The target is a flavodoxin-like domain-containing protein from Pediococcus pentosaceus: MEIAYFTHAEDGNTEILTRKIAGQLNLPTNRIMPKKPYPISYEALVERAKDEHEHSIFPEASINHEISDDVLILGTPIWFGELPNVVKRFLKEQLVAPRVIYPFAPVKVVDWETVSTN

The starting binder is a nanobody, numbered sequentially along its chain rather than by an antibody scheme: QVQLVESGGGLVQAGGSLRLSCAASRRDVIRYVMAWFRQAPGKEREFVAKIEPGGGGTTYGDSVKGRFTISRDNAEYLVYLQMDSLKPEDTAVYYCAASGFPPPGVQPKYYQYWGQGTQVTVSS

Predicted complex (target, then binder):
């Protein structure tokens, strides 16, 4: 069992929560890295995220090491009420076998339509 | 793409009431922070009220607190602004706005979607 997580950079609500879960469960973490880094400024970040959402752009990401576990904990922010499109693409392309996914996010109201590998 | 359309603006006498509605084109808005802003001639756009997804958390500008109430109907994709005890200084174009990106603040820059506005005029 390992934790895969995406965070654009800072702030770190997703990163803070990821560290808490990893420490409590004694689990390794694996960061999902967008091939094109997200901008640091809030205005530029939001503009790119909005463009990806509205125009169905699913950026590529890499991961530090191959995911081989059959159980995955997924840490991600929520953008526009959904998973970021970079995370959606990662799940679709990188998880080719059936898996159990336990999502978490730093927001209270989330409609978890989790990506099941079945 | 989310489209927002305000309605319910008009002319009302001071001390009166008016209810604004904001209709969204897509159900995505049930997951967004919804807000009202207003702009009087020659002034900057002012925060009026916001409501969190799920309808629980509301925040009001100091000038309207106690007189205005924001609410939402997620089944109909509607957001309302009930305006009571209206004053001439409430005269403005009122805009509906939505934020899908955290953290939503009280400044216009935090909102990615905007309606075209509805005029509210309060006569003395």
């Amino acid at each position: 069992m390992e934790i895969a997580y995406f965070t654009h950079a800072e702030d770190g609500n997703t990163e803070i929560l990821t560290r808490k879960i990893a420490g409590q469960l004694n689990l390794p973490t694996n960061r999902i890295m967008p091939k094109k880094p997200y901008p640091i400024s809030y205005e530029a970040l939001v503009e790119r995220a909005k463009d990806e959402h509205e125009h169905s752009i699913f950026p590529e990401a890499s991961i530090n090491h191959e995911i081989s576990d059959d159980v995955l904990i997924l840490g991600t922010p929520i953008w526009f009420g959904e998973l970021p499109n970079v995370v959606k693409r990662f799940l679709k392309e990188q998880l080719v076998a059936p898996r159990v996914i336990y999502p978490f996010a730093p927001v209270k109201v989330v409609d978890w339509e989790t990506v099941s590998t079945n | 793409q989310v489209q927002l359309v305000e309605s319910g603006g008009g002319l009302v006498q001071a001390g009166g009431s008016l209810r604004l509605s904001c209709a969204a084109s897509r159900r995505d808005v049930i997951r967004y922070v919804m807000a009202w802003f207003r702009q009087a001639p020659g002034k900057e756009r002012e925060f009026v009220a916001k409501i969190e997804p799920g309808g629980g958390g509301t925040t009001y500008g100091d000038s309207v607190k106690g007189r205005f109430t924001i609410s939402r109907d997620n089944a109909e994709y509607l957001v309302y602004l009930q305006m009571d005890s209206l004053k001439p200084e409430d005269t403005a174009v009122y805009y509906c706005a939505a934020s899908g990106f955290p953290p939503p603040g009280v400044q216009p820059k935090y909102y990615q979607y905007w309606g075209q506005g509805t005029q509210v005029t309060v006569s003395s």

The site is a mostly hydrophobic patch where a target helix carrying Tyr42, Leu45, Val46 and Ala49 meets a loop carrying Trp79, Phe80 and Gly81. The target's Lys50, Glu54 and Glu82 form a charged rim. The nanobody lays CDR3 across the patch, while CDR1 approaches the loop. All the structures and binding effects that follow are computed, and none is measured. Each design is compared with its parent, the best design up to that point.

We begin in CDR3, with tyrosine in place of Phe101 and lysine in place of Tyr110. Predicted affinity goes down, and the variant has no reliable pose. In the parent, Phe101 lies against the target's Tyr42, Leu45, Val46, Ala49, Trp79 and Phe80, and Tyr110 leans on target Tyr42. Adding a hydroxyl and a charge to these nonpolar contacts may be costly, though I cannot separate the two.

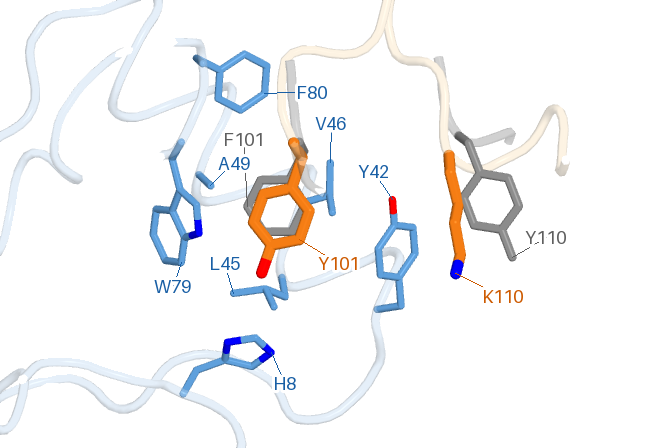
Tyrosine at binder 101 and lysine at 110 near target Tyr42, Trp79 and Phe80, with old side chains gray, new ones orange and target residues blue. In every panel, a dashed line is a polar contact in that particular model; the text counts only contacts that most of the models share.

If we introduce leucine in place of Arg31 and tryptophan in place of Phe101, binding is predicted to weaken sharply. Arg31, in CDR1, hydrogen-bonds to the backbone of target Gly81 and forms a salt bridge with target Glu82. Leucine can do neither, and tryptophan may be too bulky for the patch, but no dependable pose emerges to check this.

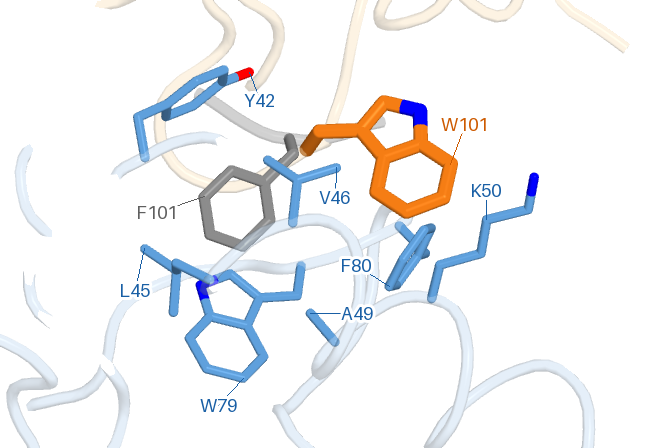
Tryptophan at binder 101, with target Tyr42, Val46, Trp79 and Phe80.

The binder with tyrosine in place of Arg31 and leucine in place of Gly100 is expected to underperform the parent. Its placement is uncertain. Gly100, in CDR3, makes a backbone-to-backbone hydrogen bond with target Phe80, and such a close approach may leave little room for a side chain. The loss of the arginine's polar contacts could also contribute.

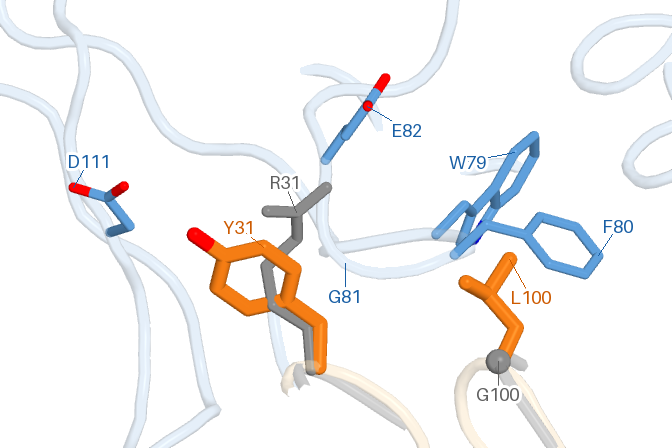
Tyrosine at binder 31 and leucine at 100, overlaid on the parent's pose beside target Phe80, Gly81 and Glu82.

Set against the parent, a design with tyrosine in place of Gly100 and asparagine in place of Tyr113 ranks lower for predicted binding. Tyr113, at the end of CDR3, rests on the target's Lys50, Glu54 and Phe80 and hydrogen-bonds to Glu54. Asparagine offers much less surface, while a ring at 100 could crowd the backbone contact. The model cannot place this variant firmly.

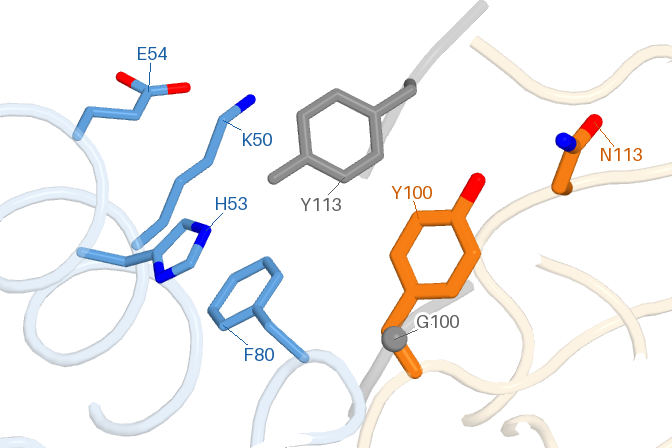
Tyrosine at binder 100 and asparagine at 113, with target Lys50, Glu54 and Phe80.

With glutamate in place of Arg31 and aspartate in place of Phe101, affinity will probably decrease. No convincing complex is predicted. The glutamate would face target Glu82, already close to the binder's like-charged Asp28, and the aspartate would have to shed water to enter a hydrophobic patch.

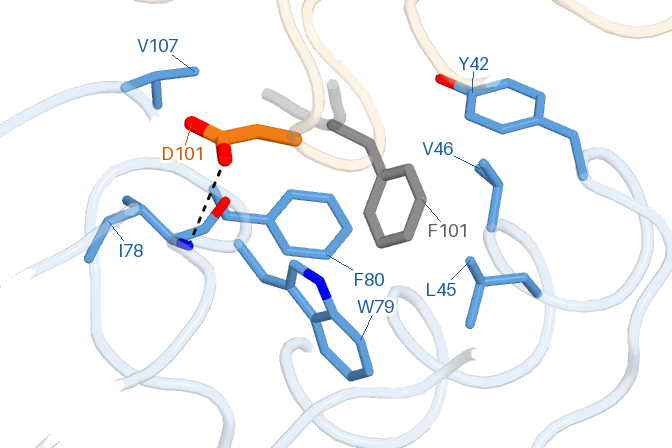
Aspartate at binder 101, with target Leu45, Val46, Trp79 and Phe80.

The next design has tyrosine in place of Phe101, isoleucine in place of Tyr110 and phenylalanine in place of Gln112. Predicted affinity falls steeply, leaving no trustworthy pose. Gln112, also in CDR3, lies on the target's Val46, Lys50 and Phe80, with its backbone hydrogen-bonded to Lys50. A rigid ring may fit that partly polar edge poorly, but any of the mutations could be responsible.

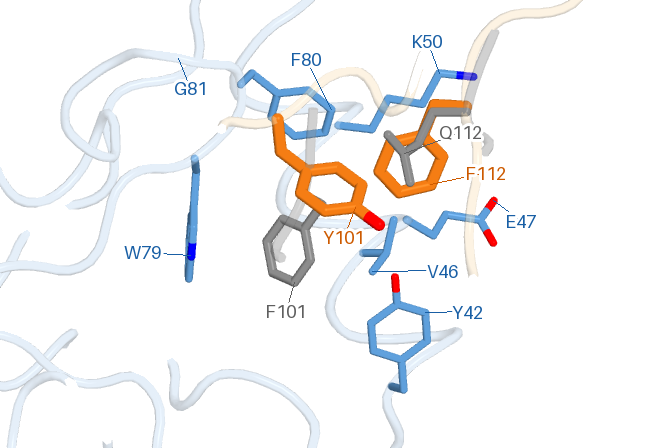
Tyrosine at binder 101 and phenylalanine at 112, overlaid on the parent's pose near target Val46, Lys50 and Phe80.

If the binder takes threonine in place of Arg31, tyrosine in place of Phe101 and histidine in place of Tyr113, predicted binding stays about the same. The pose shifts, however. Thr31 only grazes the target's Ile78, Gly81 and Val115, His113 makes no lasting contact, and Gln112 leaves target Val46. Tyr101 now sits on the target's Val46, Lys50 and Phe80.

New contacts seem to compensate: the binder's Pro53 meets target Val107, and its Pro102 touches target Leu45 and makes a backbone hydrogen bond to target Tyr42. Tyrosine at 101 can therefore be accommodated, at least in this arrangement. The starting design remains the parent.

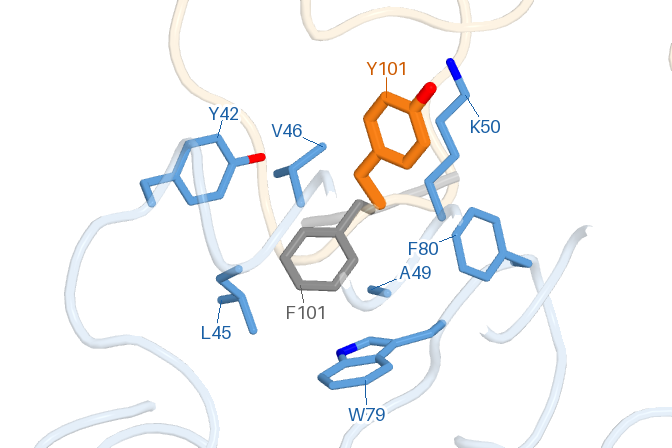
Tyrosine at binder 101, with target Tyr42, Val46, Lys50 and Phe80.

A binder with tyrosine in place of Arg31, lysine in place of Tyr110 and arginine in place of Tyr113 is predicted to fall short of the parent. The rings that rested on the target's Tyr42 and Phe80 become flexible cations, and Arg113 might be repelled by target Lys50. Without a settled pose, that remains conjecture.

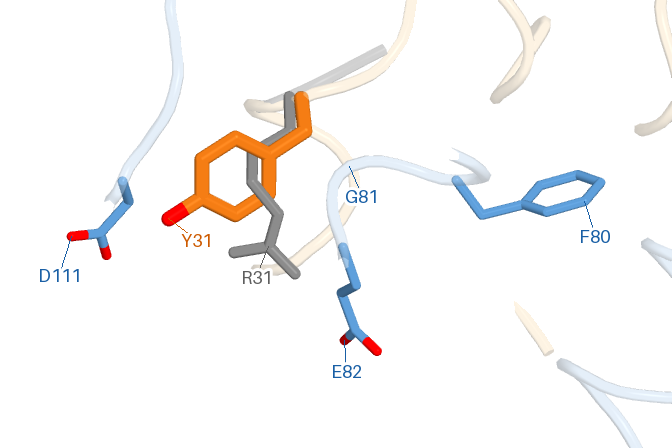
Tyrosine at binder 31, overlaid on the parent's pose near target Gly81, Glu82 and Asp111.

Compared with the parent, the variant with tyrosine in place of Arg31, asparagine in place of Gly100 and glutamine in place of Tyr110 ranks far lower in predicted binding. Its position is unresolved, and its contacts with the target's Gly81, Phe80 and Tyr42 may all be disturbed. Neither Tyr31 nor a side chain at 100 has fared well, but neither has been tested alone.

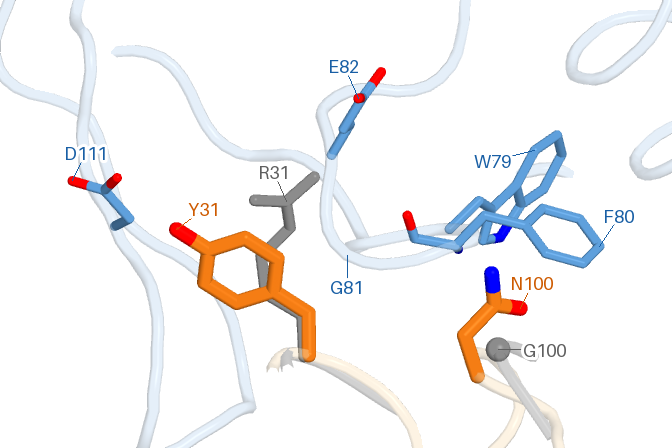
Asparagine at binder 100 and tyrosine at 31, overlaid on the parent's pose beside target Trp79, Phe80 and Gly81.

Given only histidine in place of Tyr110, affinity will probably stay put. Histidine rests on target Tyr42 as the tyrosine did, which suggests that a smaller ring suffices and the hydroxyl adds little. The mutation is not kept.

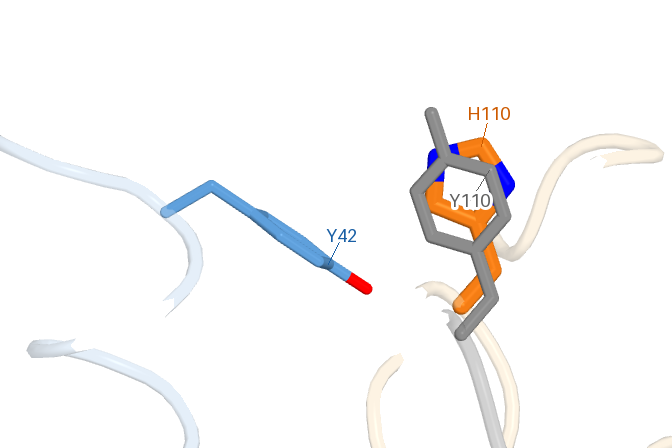
Histidine at binder 110, with target Tyr42.

With valine in place of Arg31, predicted affinity goes up. Valine keeps the packing against target Gly81 while giving up both the hydrogen bond and the salt bridge to target Glu82. Those polar contacts are evidently dispensable, perhaps because they barely repay the cost of desolvating and ordering an arginine. This design becomes the parent.

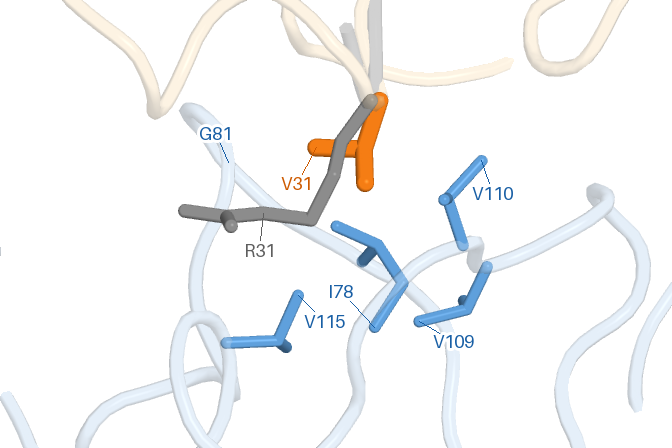
Valine at binder 31, with the earlier binder overlaid on the new pose near target Ile78, Gly81 and Val115.

If we put arginine in place of Val31, isoleucine in place of Phe101 and glutamine in place of Pro102, binding is expected to weaken greatly. No credible pose is found. The arginine undoes the preceding gain, and CDR3 loses both the ring on the central patch and a proline that packs against target Trp79. Removing that proline might also loosen the loop.

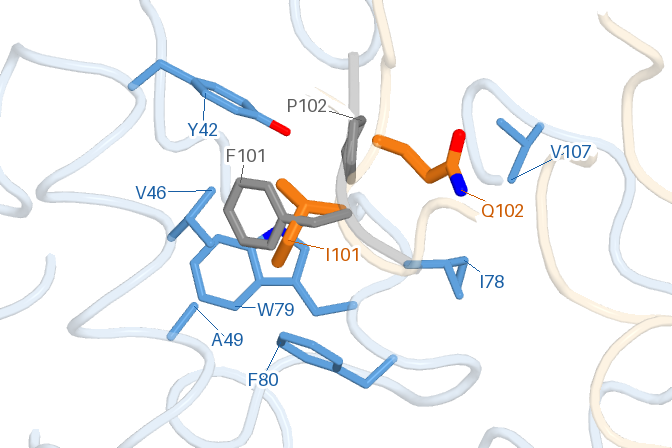
Isoleucine at binder 101 and glutamine at 102, with target Tyr42, Val46, Trp79 and Phe80.

The binder with phenylalanine in place of Tyr32 and glycine in place of Phe101 is predicted to trail the parent badly. In this parent, Tyr32 of CDR1 lies on the target's Phe80 and Gly81 and hydrogen-bonds to the Phe80 backbone. Phenylalanine lacks the hydroxyl, and glycine at 101 would leave the hydrophobic patch uncovered. The variant docks without conviction.

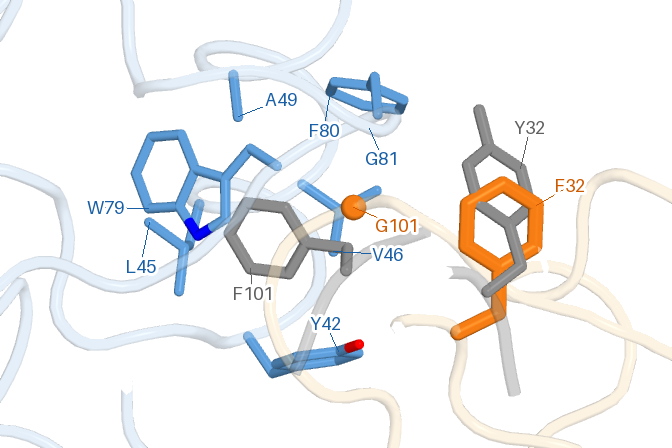
Glycine at binder 101 and phenylalanine at 32, with target Leu45, Trp79, Phe80 and Gly81.

Next to the parent, a design with only isoleucine in place of Pro53 ranks far lower for computed binding and has no well-defined pose. Pro53, in CDR2, merely brushes target Lys108, so its contacts do not explain the loss. The proline may help shape the loop in this parent.

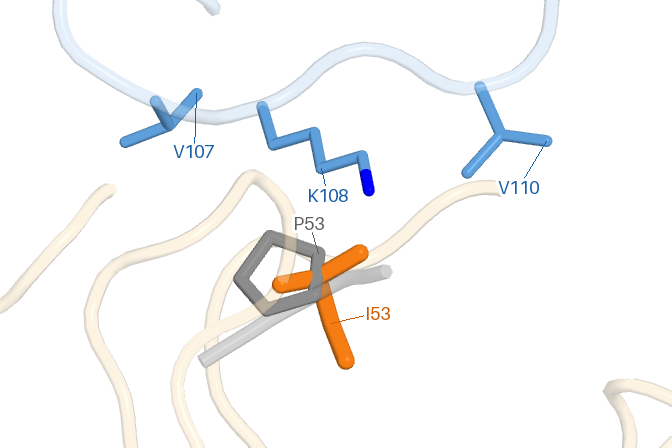
Isoleucine at binder 53, overlaid on the parent's pose near target Val107, Lys108 and Val110.

With asparagine in place of Asp28, asparagine in place of Gly54 and leucine in place of Phe101, affinity will probably drop a long way. Neutralizing Asp28 in CDR1 should ease repulsion from target Glu82. However, Gly54 in CDR2 makes a backbone hydrogen bond to target Lys108 that a side chain could disturb, and leucine changes the fit on the central patch. The pose is too uncertain to apportion blame.

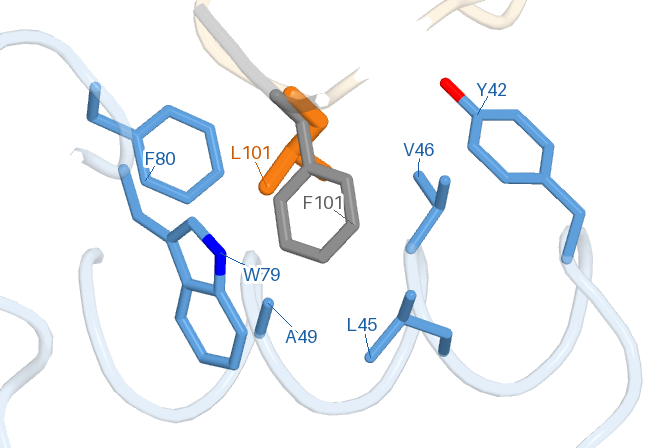
Leucine at binder 101, with target Tyr42, Leu45, Val46 and Phe80.

Now take arginine in place of Val31, threonine in place of Gly57 and isoleucine in place of Phe101. Predicted affinity rises, and all three mutations pass into the new parent. Ile101 covers the target's Tyr42, Leu45, Val46, Trp79 and Phe80, giving up Ala49 but adding a backbone hydrogen bond to Tyr42. The binder's Ser99 also hydrogen-bonds to that tyrosine and its Pro104 packs against it, while its Pro102 leaves target Trp79. Arg31 regains its hydrogen bond to target Gly81 and touches target Val115.

I suspect that CDR3 settles more closely around target Tyr42. Yet Arg31 and Ile101 fared badly together earlier, when Gln102 was present and Thr57 was not. Position 57, in CDR2, has no steady target contact before or after, so any effect there is presumably indirect.

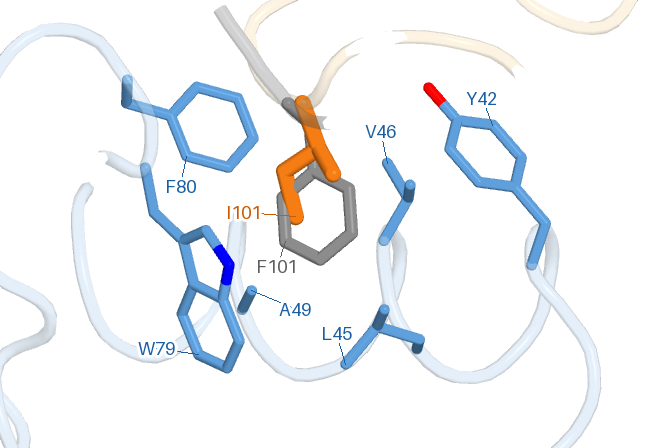
Isoleucine at binder 101, with target Tyr42, Leu45, Val46, Trp79 and Phe80.

If isoleucine goes in place of Pro53 and glutamine in place of Pro102, binding is predicted to improve. Both mutations are kept. Pro53 had no steady contact in this parent, whereas Ile53 packs against target Val107, a natural hydrophobic pairing. Pro102 skimmed the target's Tyr42, Ile78 and Val107, and Gln102 skims only Tyr42. The binder's Arg31 also gains a salt bridge with target Asp111. Each mutation appeared earlier in a much poorer design, so their value seems to depend on the surrounding sequence.

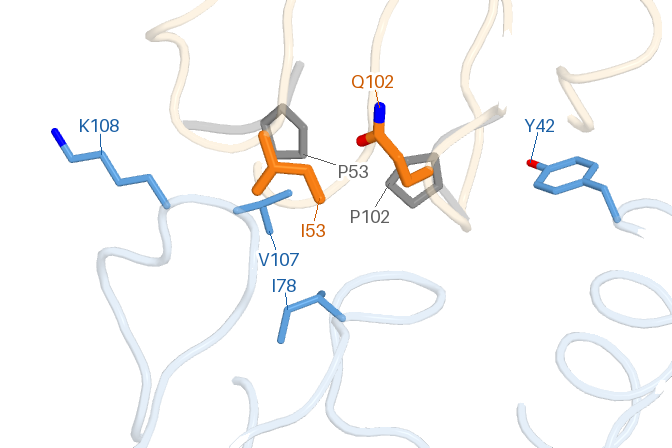
Isoleucine at binder 53 and glutamine at 102, with target Tyr42, Ile78 and Val107.

This last design is the best of the run, with predicted binding far better than at the start, though the modelled interface is only moderately confident. It differs from the starting nanobody by Ile53, Thr57, Ile101 and Gln102: QVQLVESGGGLVQAGGSLRLSCAASRRDVIRYVMAWFRQAPGKEREFVAKIEIGGGTTTYGDSVKGRFTISRDNAEYLVYLQMDSLKPEDTAVYYCAASGIQPPGVQPKYYQYWGQGTQVTVSS

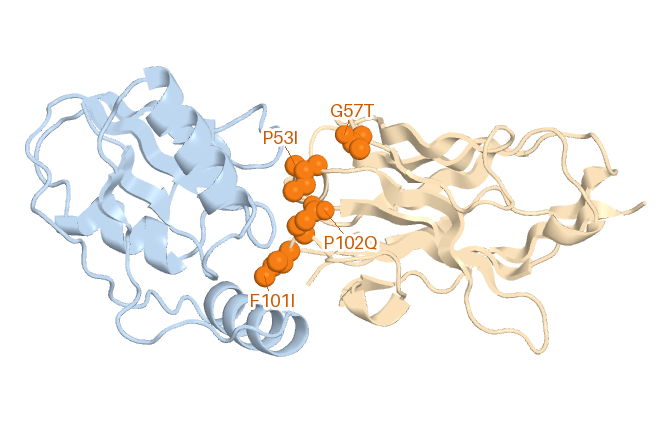
The final complex, with the target pale blue, the binder pale orange and side chains that differ from the start as orange spheres.

For this target, the predictions favor a hydrophobic side chain at binder position 101, covering the target's Tyr42, Leu45, Val46, Trp79 and Phe80. Phenylalanine serves, and isoleucine does in the right setting. They favor Gly100 for its backbone bond to target Phe80, with the binder's Tyr32 and Tyr113 packed against the same residue. Target Tyr42 is best surrounded by the binder's Ser99, Pro104 and a ring at 110, where histidine did as well as tyrosine. Binder position 31 should pack against target Gly81, either as a compact valine or as an arginine that can reach target Asp111. Isoleucine at binder 53 adds contact with target Val107, but was favorable only alongside the other final mutations.

The predictions discourage charge, glycine or tryptophan at binder 101, any side chain at 100, tyrosine or glutamate at 31, and loss of the ring at 110. Those warnings all come from combined mutations, so they are provisional, and a mutation judged in one parent deserves another look in the next.